Changing a nanobody against an Spx/MgsR family regulator

The target is an Spx/MgsR family transcriptional regulator from Gammaproteobacteria.

Target sequence: MTITLYGISNCDTVRKARRWLDDEGIDYRFHDFRQDGLEEALVKKWLSSQDWDKVINRRSTSWKALSVQERESMDAQKAAAAALASPTLIKRPVLESEGVLAFGFSESRYAALLK

Starting nanobody, numbered sequentially along the chain: QVQLVESGGGLVQAGGSLRLSCAASGRTSSIYAIGWFRQAPGKEREIVGAIIWRDGSTYYADSVRGRVTISRDYAQNTVYLQMNSLKPEDTAVYYCAANTFFLELRLLTDPLMDYWGQGTQVTVSS

Co-folded model of the target and the binder:
Amino acid sequence: MTITLYGISNCDTVRKARRWLDDEGIDYRFHDFRQDGLEEALVKKWLSSQDWDKVINRRSTSWKALSVQERESMDAQKAAAAALASPTLIKRPVLESEGVLAFGFSESRYAALLK
Amino acid sequence: QVQLVESGGGLVQAGGSLRLSCAASGRTSSIYAIGWFRQAPGKEREIVGAIIWRDGSTYYADSVRGRVTISRDYAQNTVYLQMNSLKPEDTAVYYCAANTFFLELRLLTDPLMDYWGQGTQVTVSS
């Protein structure tokens, strides 16, 4: 089973998730949006499987920097463009493994999915 | 938030049929999949089957394969569990539940559900 955790290494929720994975002895690959890049195909794949408001962090500074019109007219295509321009819009971490794509860290959810 | 309300339970003779309903309300756009679960007396709650909210793809547990059908009425935000050829061992409380993230339905389990209904009793008499 291949597990990839995406995020930004200095993010608190990403650090919490990595610490939990390490403490539980779970092998995973970490993909840092800033160091390793963020491909358009990947973001579009995520947005095709879930509604955009599950992927986009509306509490982020990057979200608040958008105009009212941009926020009110948001859809999957516009969300992909916005996230590629500002990866901090993406809810972090992203957990991806065979048959699973989850946004944000929850210890109980990770335990149910990975143990 | 999402609210789920089951209905349609009751007493039915072995060999009979019953249709359960799960009415969803609130932020139903957040739902990825609806699962039907059941809990027989003295047993752990188990999945019966599930349906992906947006495209209608279904999964059925082996214990009920061929005897149940799950469907969705888009206009009424309602999911149905049609059960046929009922057996006394199908006696249980039946629950609908929703999860809100991508997961292949065969992996869906009780701890992964974000919202639960109150349950409806199905009793199959011999």

All structures and binding effects here are computed predictions, not laboratory measurements.

If F102->R is applied to the binder, predicted binding drops sharply. In the starting design, this CDR3 phenylalanine rests against target S49, Q50, G99, V100 and L101, and its backbone hydrogen-bonds to that of L101. The arginine variant has no reliable placement, which suggests that a flexible, charged side chain is a poor substitute for a ring in this uncharged patch.

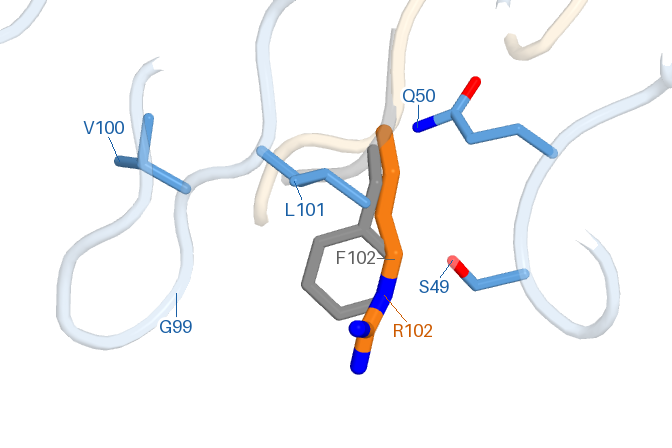
F102->R near target S49, Q50 and G99 to L101, with the old side chain gray, the new one orange and target residues blue. Here and below, any dashes link polar atoms that lie close in one sampled model; some don't hold up in repeat predictions, and the text doesn't count them.

Probably, S29->I, L103->Q, L112->E and D114->F together leave the binder holding the target far less tightly. Beforehand, binder L103 touches target V100, binder L112 lies on target A112 and L113, and binder D114 forms a salt bridge with target R109. The variant cannot be placed with confidence. Making two hydrophobic contacts polar and removing a charge pair could each hurt, but this step cannot separate them.

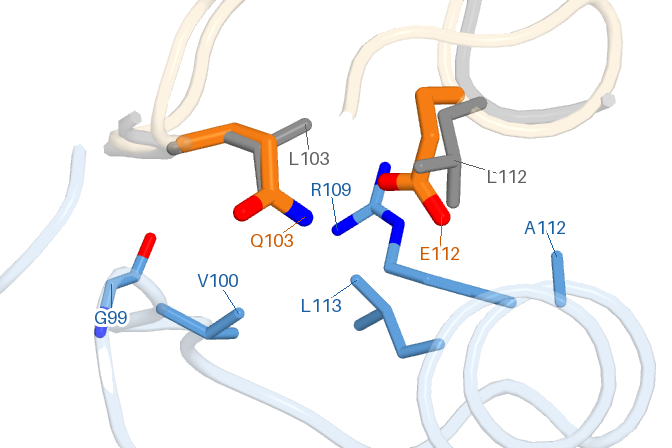
L112->E and L103->Q, laid onto the earlier pose, near target V100, R109, A112 and L113.

With S29->L alone, the binder is expected to bind much more loosely. Binder S29 sits in CDR1 without a steady target contact, and the leucine variant has no dependable bound structure, so the contacts do not explain the loss.

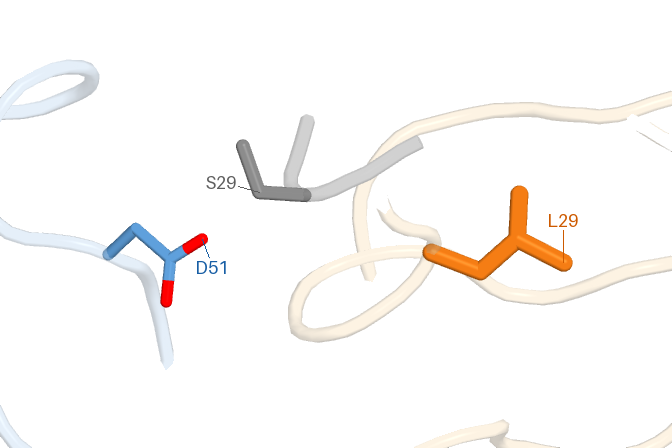
S29->L, laid onto the earlier pose, near target D51.

According to the prediction, F102->L, L103->Y, R106->W and L107->Q make the binder far worse at holding the target. All four original CDR3 residues face the target's E98 to L101 stretch, with binder R106 grazing E98 and binder L107 against G99. The new arrangement is uncertain. Losing the ring at 102 or crowding position 103 may be responsible.

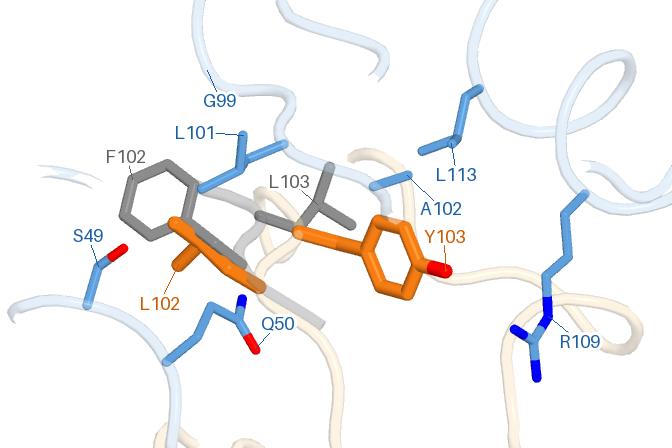
F102->L and L103->Y near target S49, Q50, G99, L101 and A102.

For L103->I, the computed call is improved binding over the starting design. Both side chains touch V100 on a target strand, so the contacts show no clear cause. Isoleucine stays hydrophobic, and its branching near the backbone favors an extended chain, which may suit a segment lying along a strand. This becomes the best design so far.

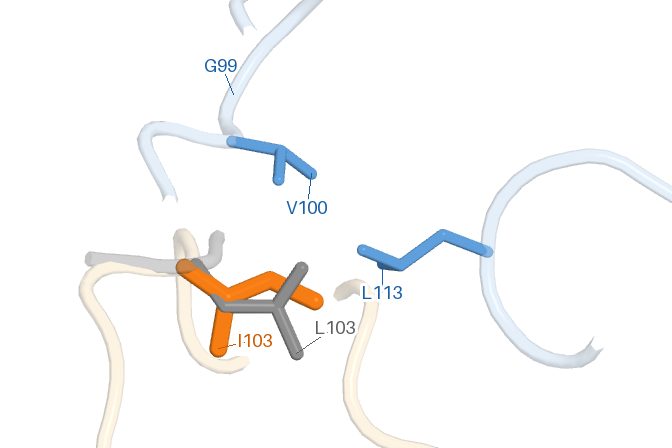
L103->I near target G99, V100 and L113.

If T100->Y, F102->Y, E104->T and L107->R are added, predicted binding rises greatly. Binder position 100 trades a hydrogen bond with target R109 for packing against target K54, whose long side chain offers a surface for a ring. Binder Y102 keeps target G99, V100 and L101 but leaves S49 and Q50, while binder T104 preserves the backbone hydrogen bond to G99. Binder R107 replaces leucine's contact on G99 with hydrogen bonds to the target backbone at E98 and L113.

Elsewhere, binder R27 in CDR1 gains salt bridges to target D51 and D53 and packs against D53. Binder R54 loses its bridge to D51, and binder S29 loses a backbone hydrogen bond to target K54. No single change can take the credit, and all four carry forward in the new best design so far.

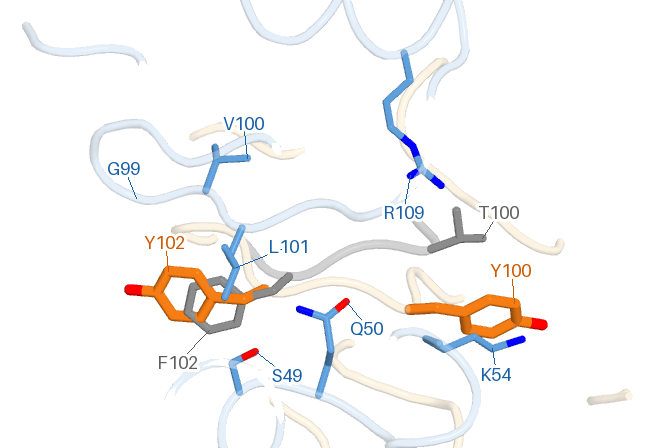
F102->Y and T100->Y near target Q50, K54, G99 to L101, and R109.

Most likely, S30->E, Y100->F, F101->R and I103->S leave the binder gripping far less tightly than the best design so far. No trustworthy pose emerges. Binder F101 normally sits against target A102, R109 and L113, where an arginine would meet hydrophobic groups and a like charge. Serine also offers target V100 less to pack against, though neither explanation is isolated here.

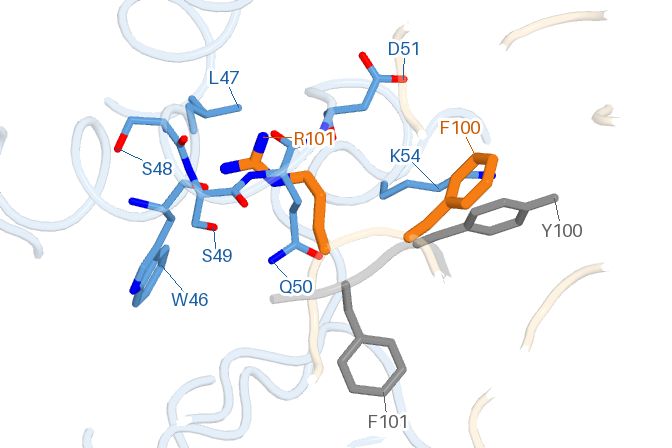
F101->R and Y100->F, laid onto the earlier pose, near target W46 to D51 and K54.

Once Y102->R is made, the modelled binder binds much more loosely. Arginine keeps the backbone hydrogen bond and packing with target L101 but loses G99 and V100. Binder R27 also gives up its bridge to target D51 and its packing on D53, and comes near the positive target R58. The backbone bond apparently needs the ring's broader packing alongside it.

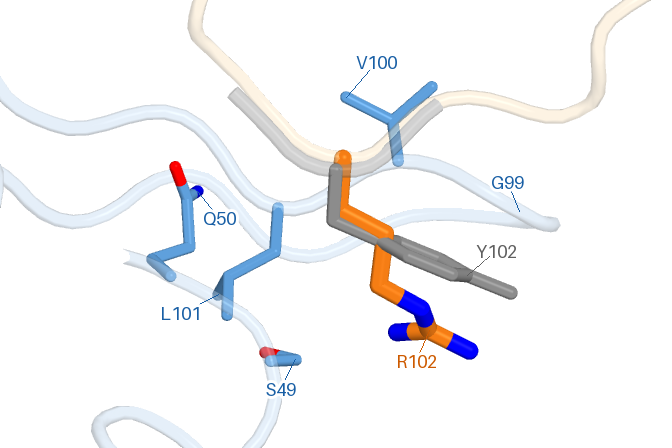
Y102->R near target S49, Q50 and G99 to L101.

The prediction has Y100->T, R107->L, T109->S and L112->I making the binder much worse at holding the target. The two reversions restore the earlier contacts, binder T100 with target R109 and binder L107 with target G99, and binder R27 loses both salt bridges. Binder I112 keeps target A112 and L113 but misses R109, which the leucine reaches in the best design so far. Binder position 109 has no steady contact either way. The return toward the older interface plausibly explains the loss.

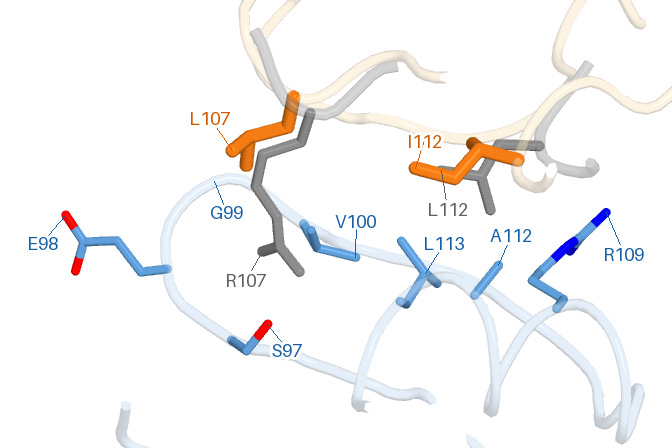
R107->L and L112->I near target S97 to V100, R109, A112 and L113.

For Y100->F, F101->V, P111->R and L112->K, computed binding is greatly weakened. Binder P111 and L112 both rest on A112 in a target helix that also carries R109. The variant's position is unresolved, but two new positive charges seem ill suited to that surface, and valine would fill less of the space occupied by binder F101.

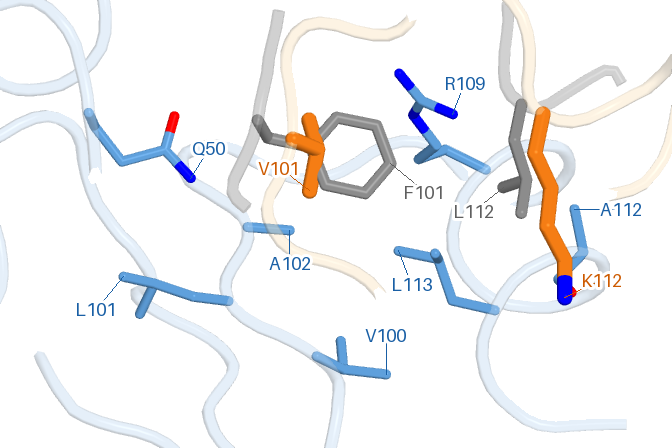
F101->V and L112->K near target A102, R109, A112 and L113.

If S30->Y, Y100->S, F101->M and T109->Q are applied, binding is expected to fall steeply. Binder S30 only brushes target D51 and K54, and binder T109 has no steady partner. Suspicion therefore falls on the lost rings at 100 and 101, although there is no reliable structure to confirm it.

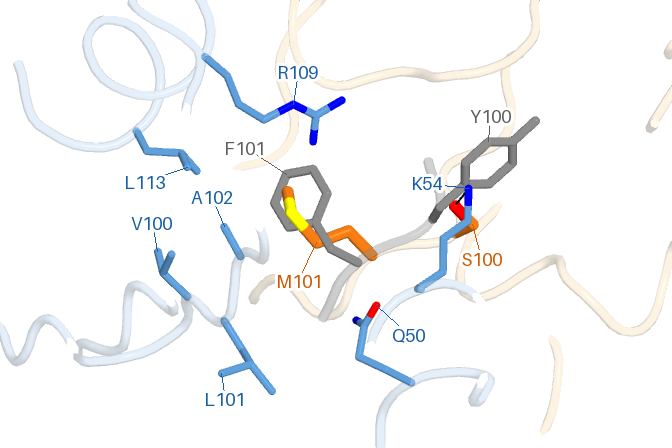
F101->M and Y100->S near target K54, A102, R109 and L113.

S29->T, Y102->E, I103->A and P111->I probably leave the binder attached far less tightly. The new contacts cannot be read with confidence. Glutamate puts a charge where the binder's ring covers target G99 to L101, and alanine shortens the side chain reaching V100, so poorer packing on the strand is a reasonable guess.

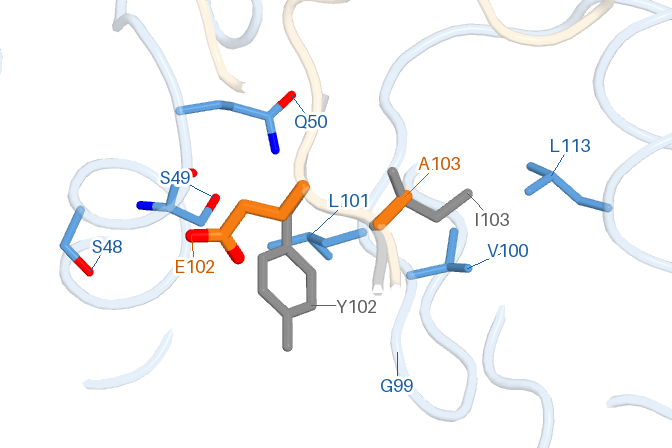
Y102->E and I103->A, laid onto the earlier pose, near target S48 to Q50 and G99 to L101.

Once Y100->D, F101->I, P111->A and D114->Y are in place, the binder is predicted to bind much more loosely. Binder D100 makes a backbone hydrogen bond with target K54 and takes over the salt bridge to target R109, which binder Y114 now touches and hydrogen-bonds. However, binder I101 misses target L113, binder A111 hardly reaches target A112, and binder R27 loses its bridge to target D51. The new polar contacts seem not to repay those losses.

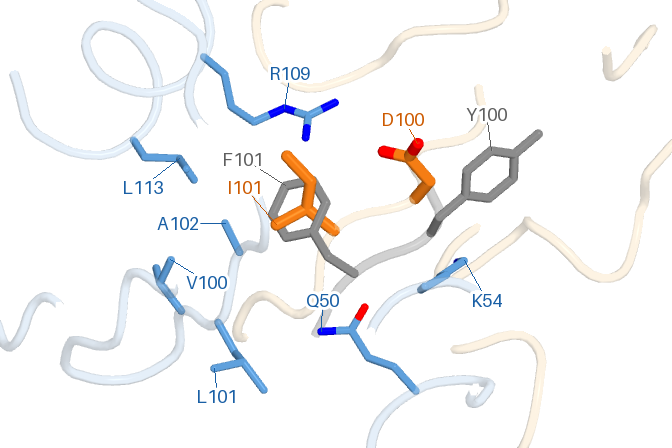
F101->I and Y100->D near target K54, A102, R109 and L113.

According to the prediction, F101->Q alone makes the binder far worse at holding the target. Phenylalanine spans the target's strand at A102 and its helix at R109 and L113, whereas the glutamine variant finds no convincing pose. This isolates position 101 and suggests that it needs a large hydrophobic face.

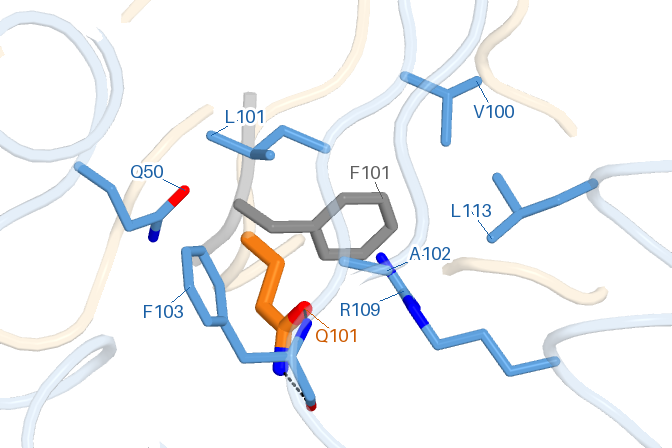
F101->Q near target V100 to F103, R109 and L113.

For Y100->Q, the predicted result is much weaker binding. Tyrosine's packing on target K54 gives way to glancing contact with Q50 and K54. Binder R54 replaces binder R27 as the partner of target D51, while R27 stops packing on target D53 and nears target R58. The tyrosine may therefore help position CDR1 as well as make its own contact.

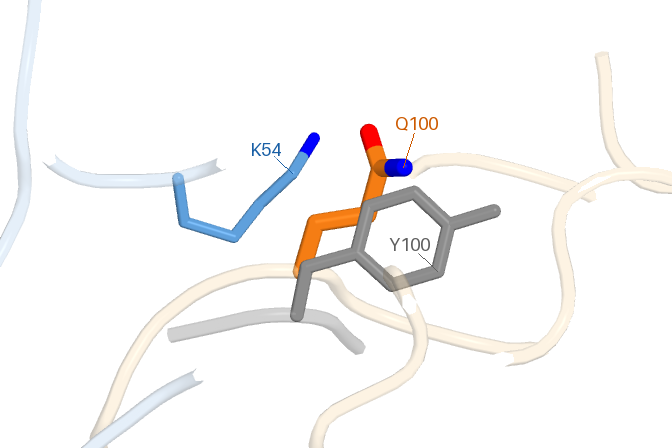
Y100->Q near target K54.

If D114->F is applied, computed binding goes down sharply. Phenylalanine still touches target R109, and binder R107 gains contact with target V100, but the salt bridge to R109 is gone. Charge pairing appears to be worth more here than added packing.

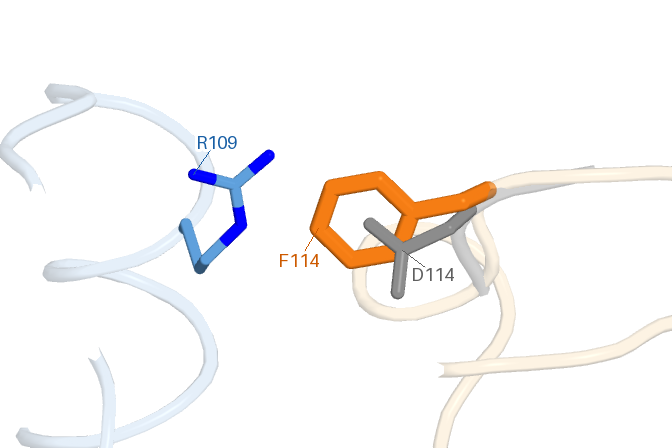
D114->F near target R109.

Probably, I103->T leaves the binder holding on far less tightly. Isoleucine lies against target V100, while the threonine variant cannot be placed reliably. Both branch near the backbone, so branching alone seems insufficient without isoleucine's nonpolar bulk.

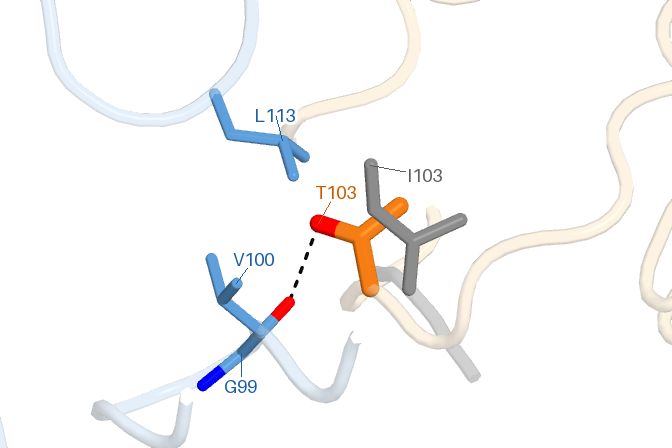
I103->T near target G99, V100 and L113.

The best design overall carries T100->Y, F102->Y, L103->I, E104->T and L107->R. Its interface is modelled with confidence, and its predicted binding is far better than the starting design's.

Final sequence: QVQLVESGGGLVQAGGSLRLSCAASGRTSSIYAIGWFRQAPGKEREIVGAIIWRDGSTYYADSVRGRVTISRDYAQNTVYLQMNSLKPEDTAVYYCAANYFYITLRRLTDPLMDYWGQGTQVTVSS

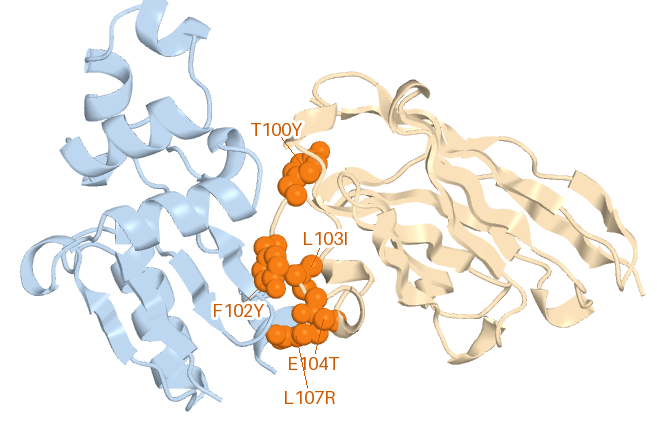
The whole final complex, with the target pale blue, the binder pale orange and side chains that differ from the start as orange spheres.

The predictions favor a binder whose CDR3 presents three aromatic residues and then a branched hydrophobic one: Y100 on target K54, F101 on target A102, R109 and L113, Y102 along target G99 to L101, and I103 on target V100. Backbone hydrogen bonds from binder positions 102 and 104 to target L101 and G99 align this segment. Around it, they favor nonpolar binder P111 and L112 on the target helix, acidic binder D114 opposite target R109, and binder R27 facing target D51 and D53. Binder R107 adds hydrogen bonds to the target backbone, though it is never changed alone.

The predictions argue against charged or smaller polar replacements across binder positions 100 to 103, and against trading the D114 salt bridge for a ring. They also advise caution with hydrophobic bulk at binder S29, even though that residue makes little contact.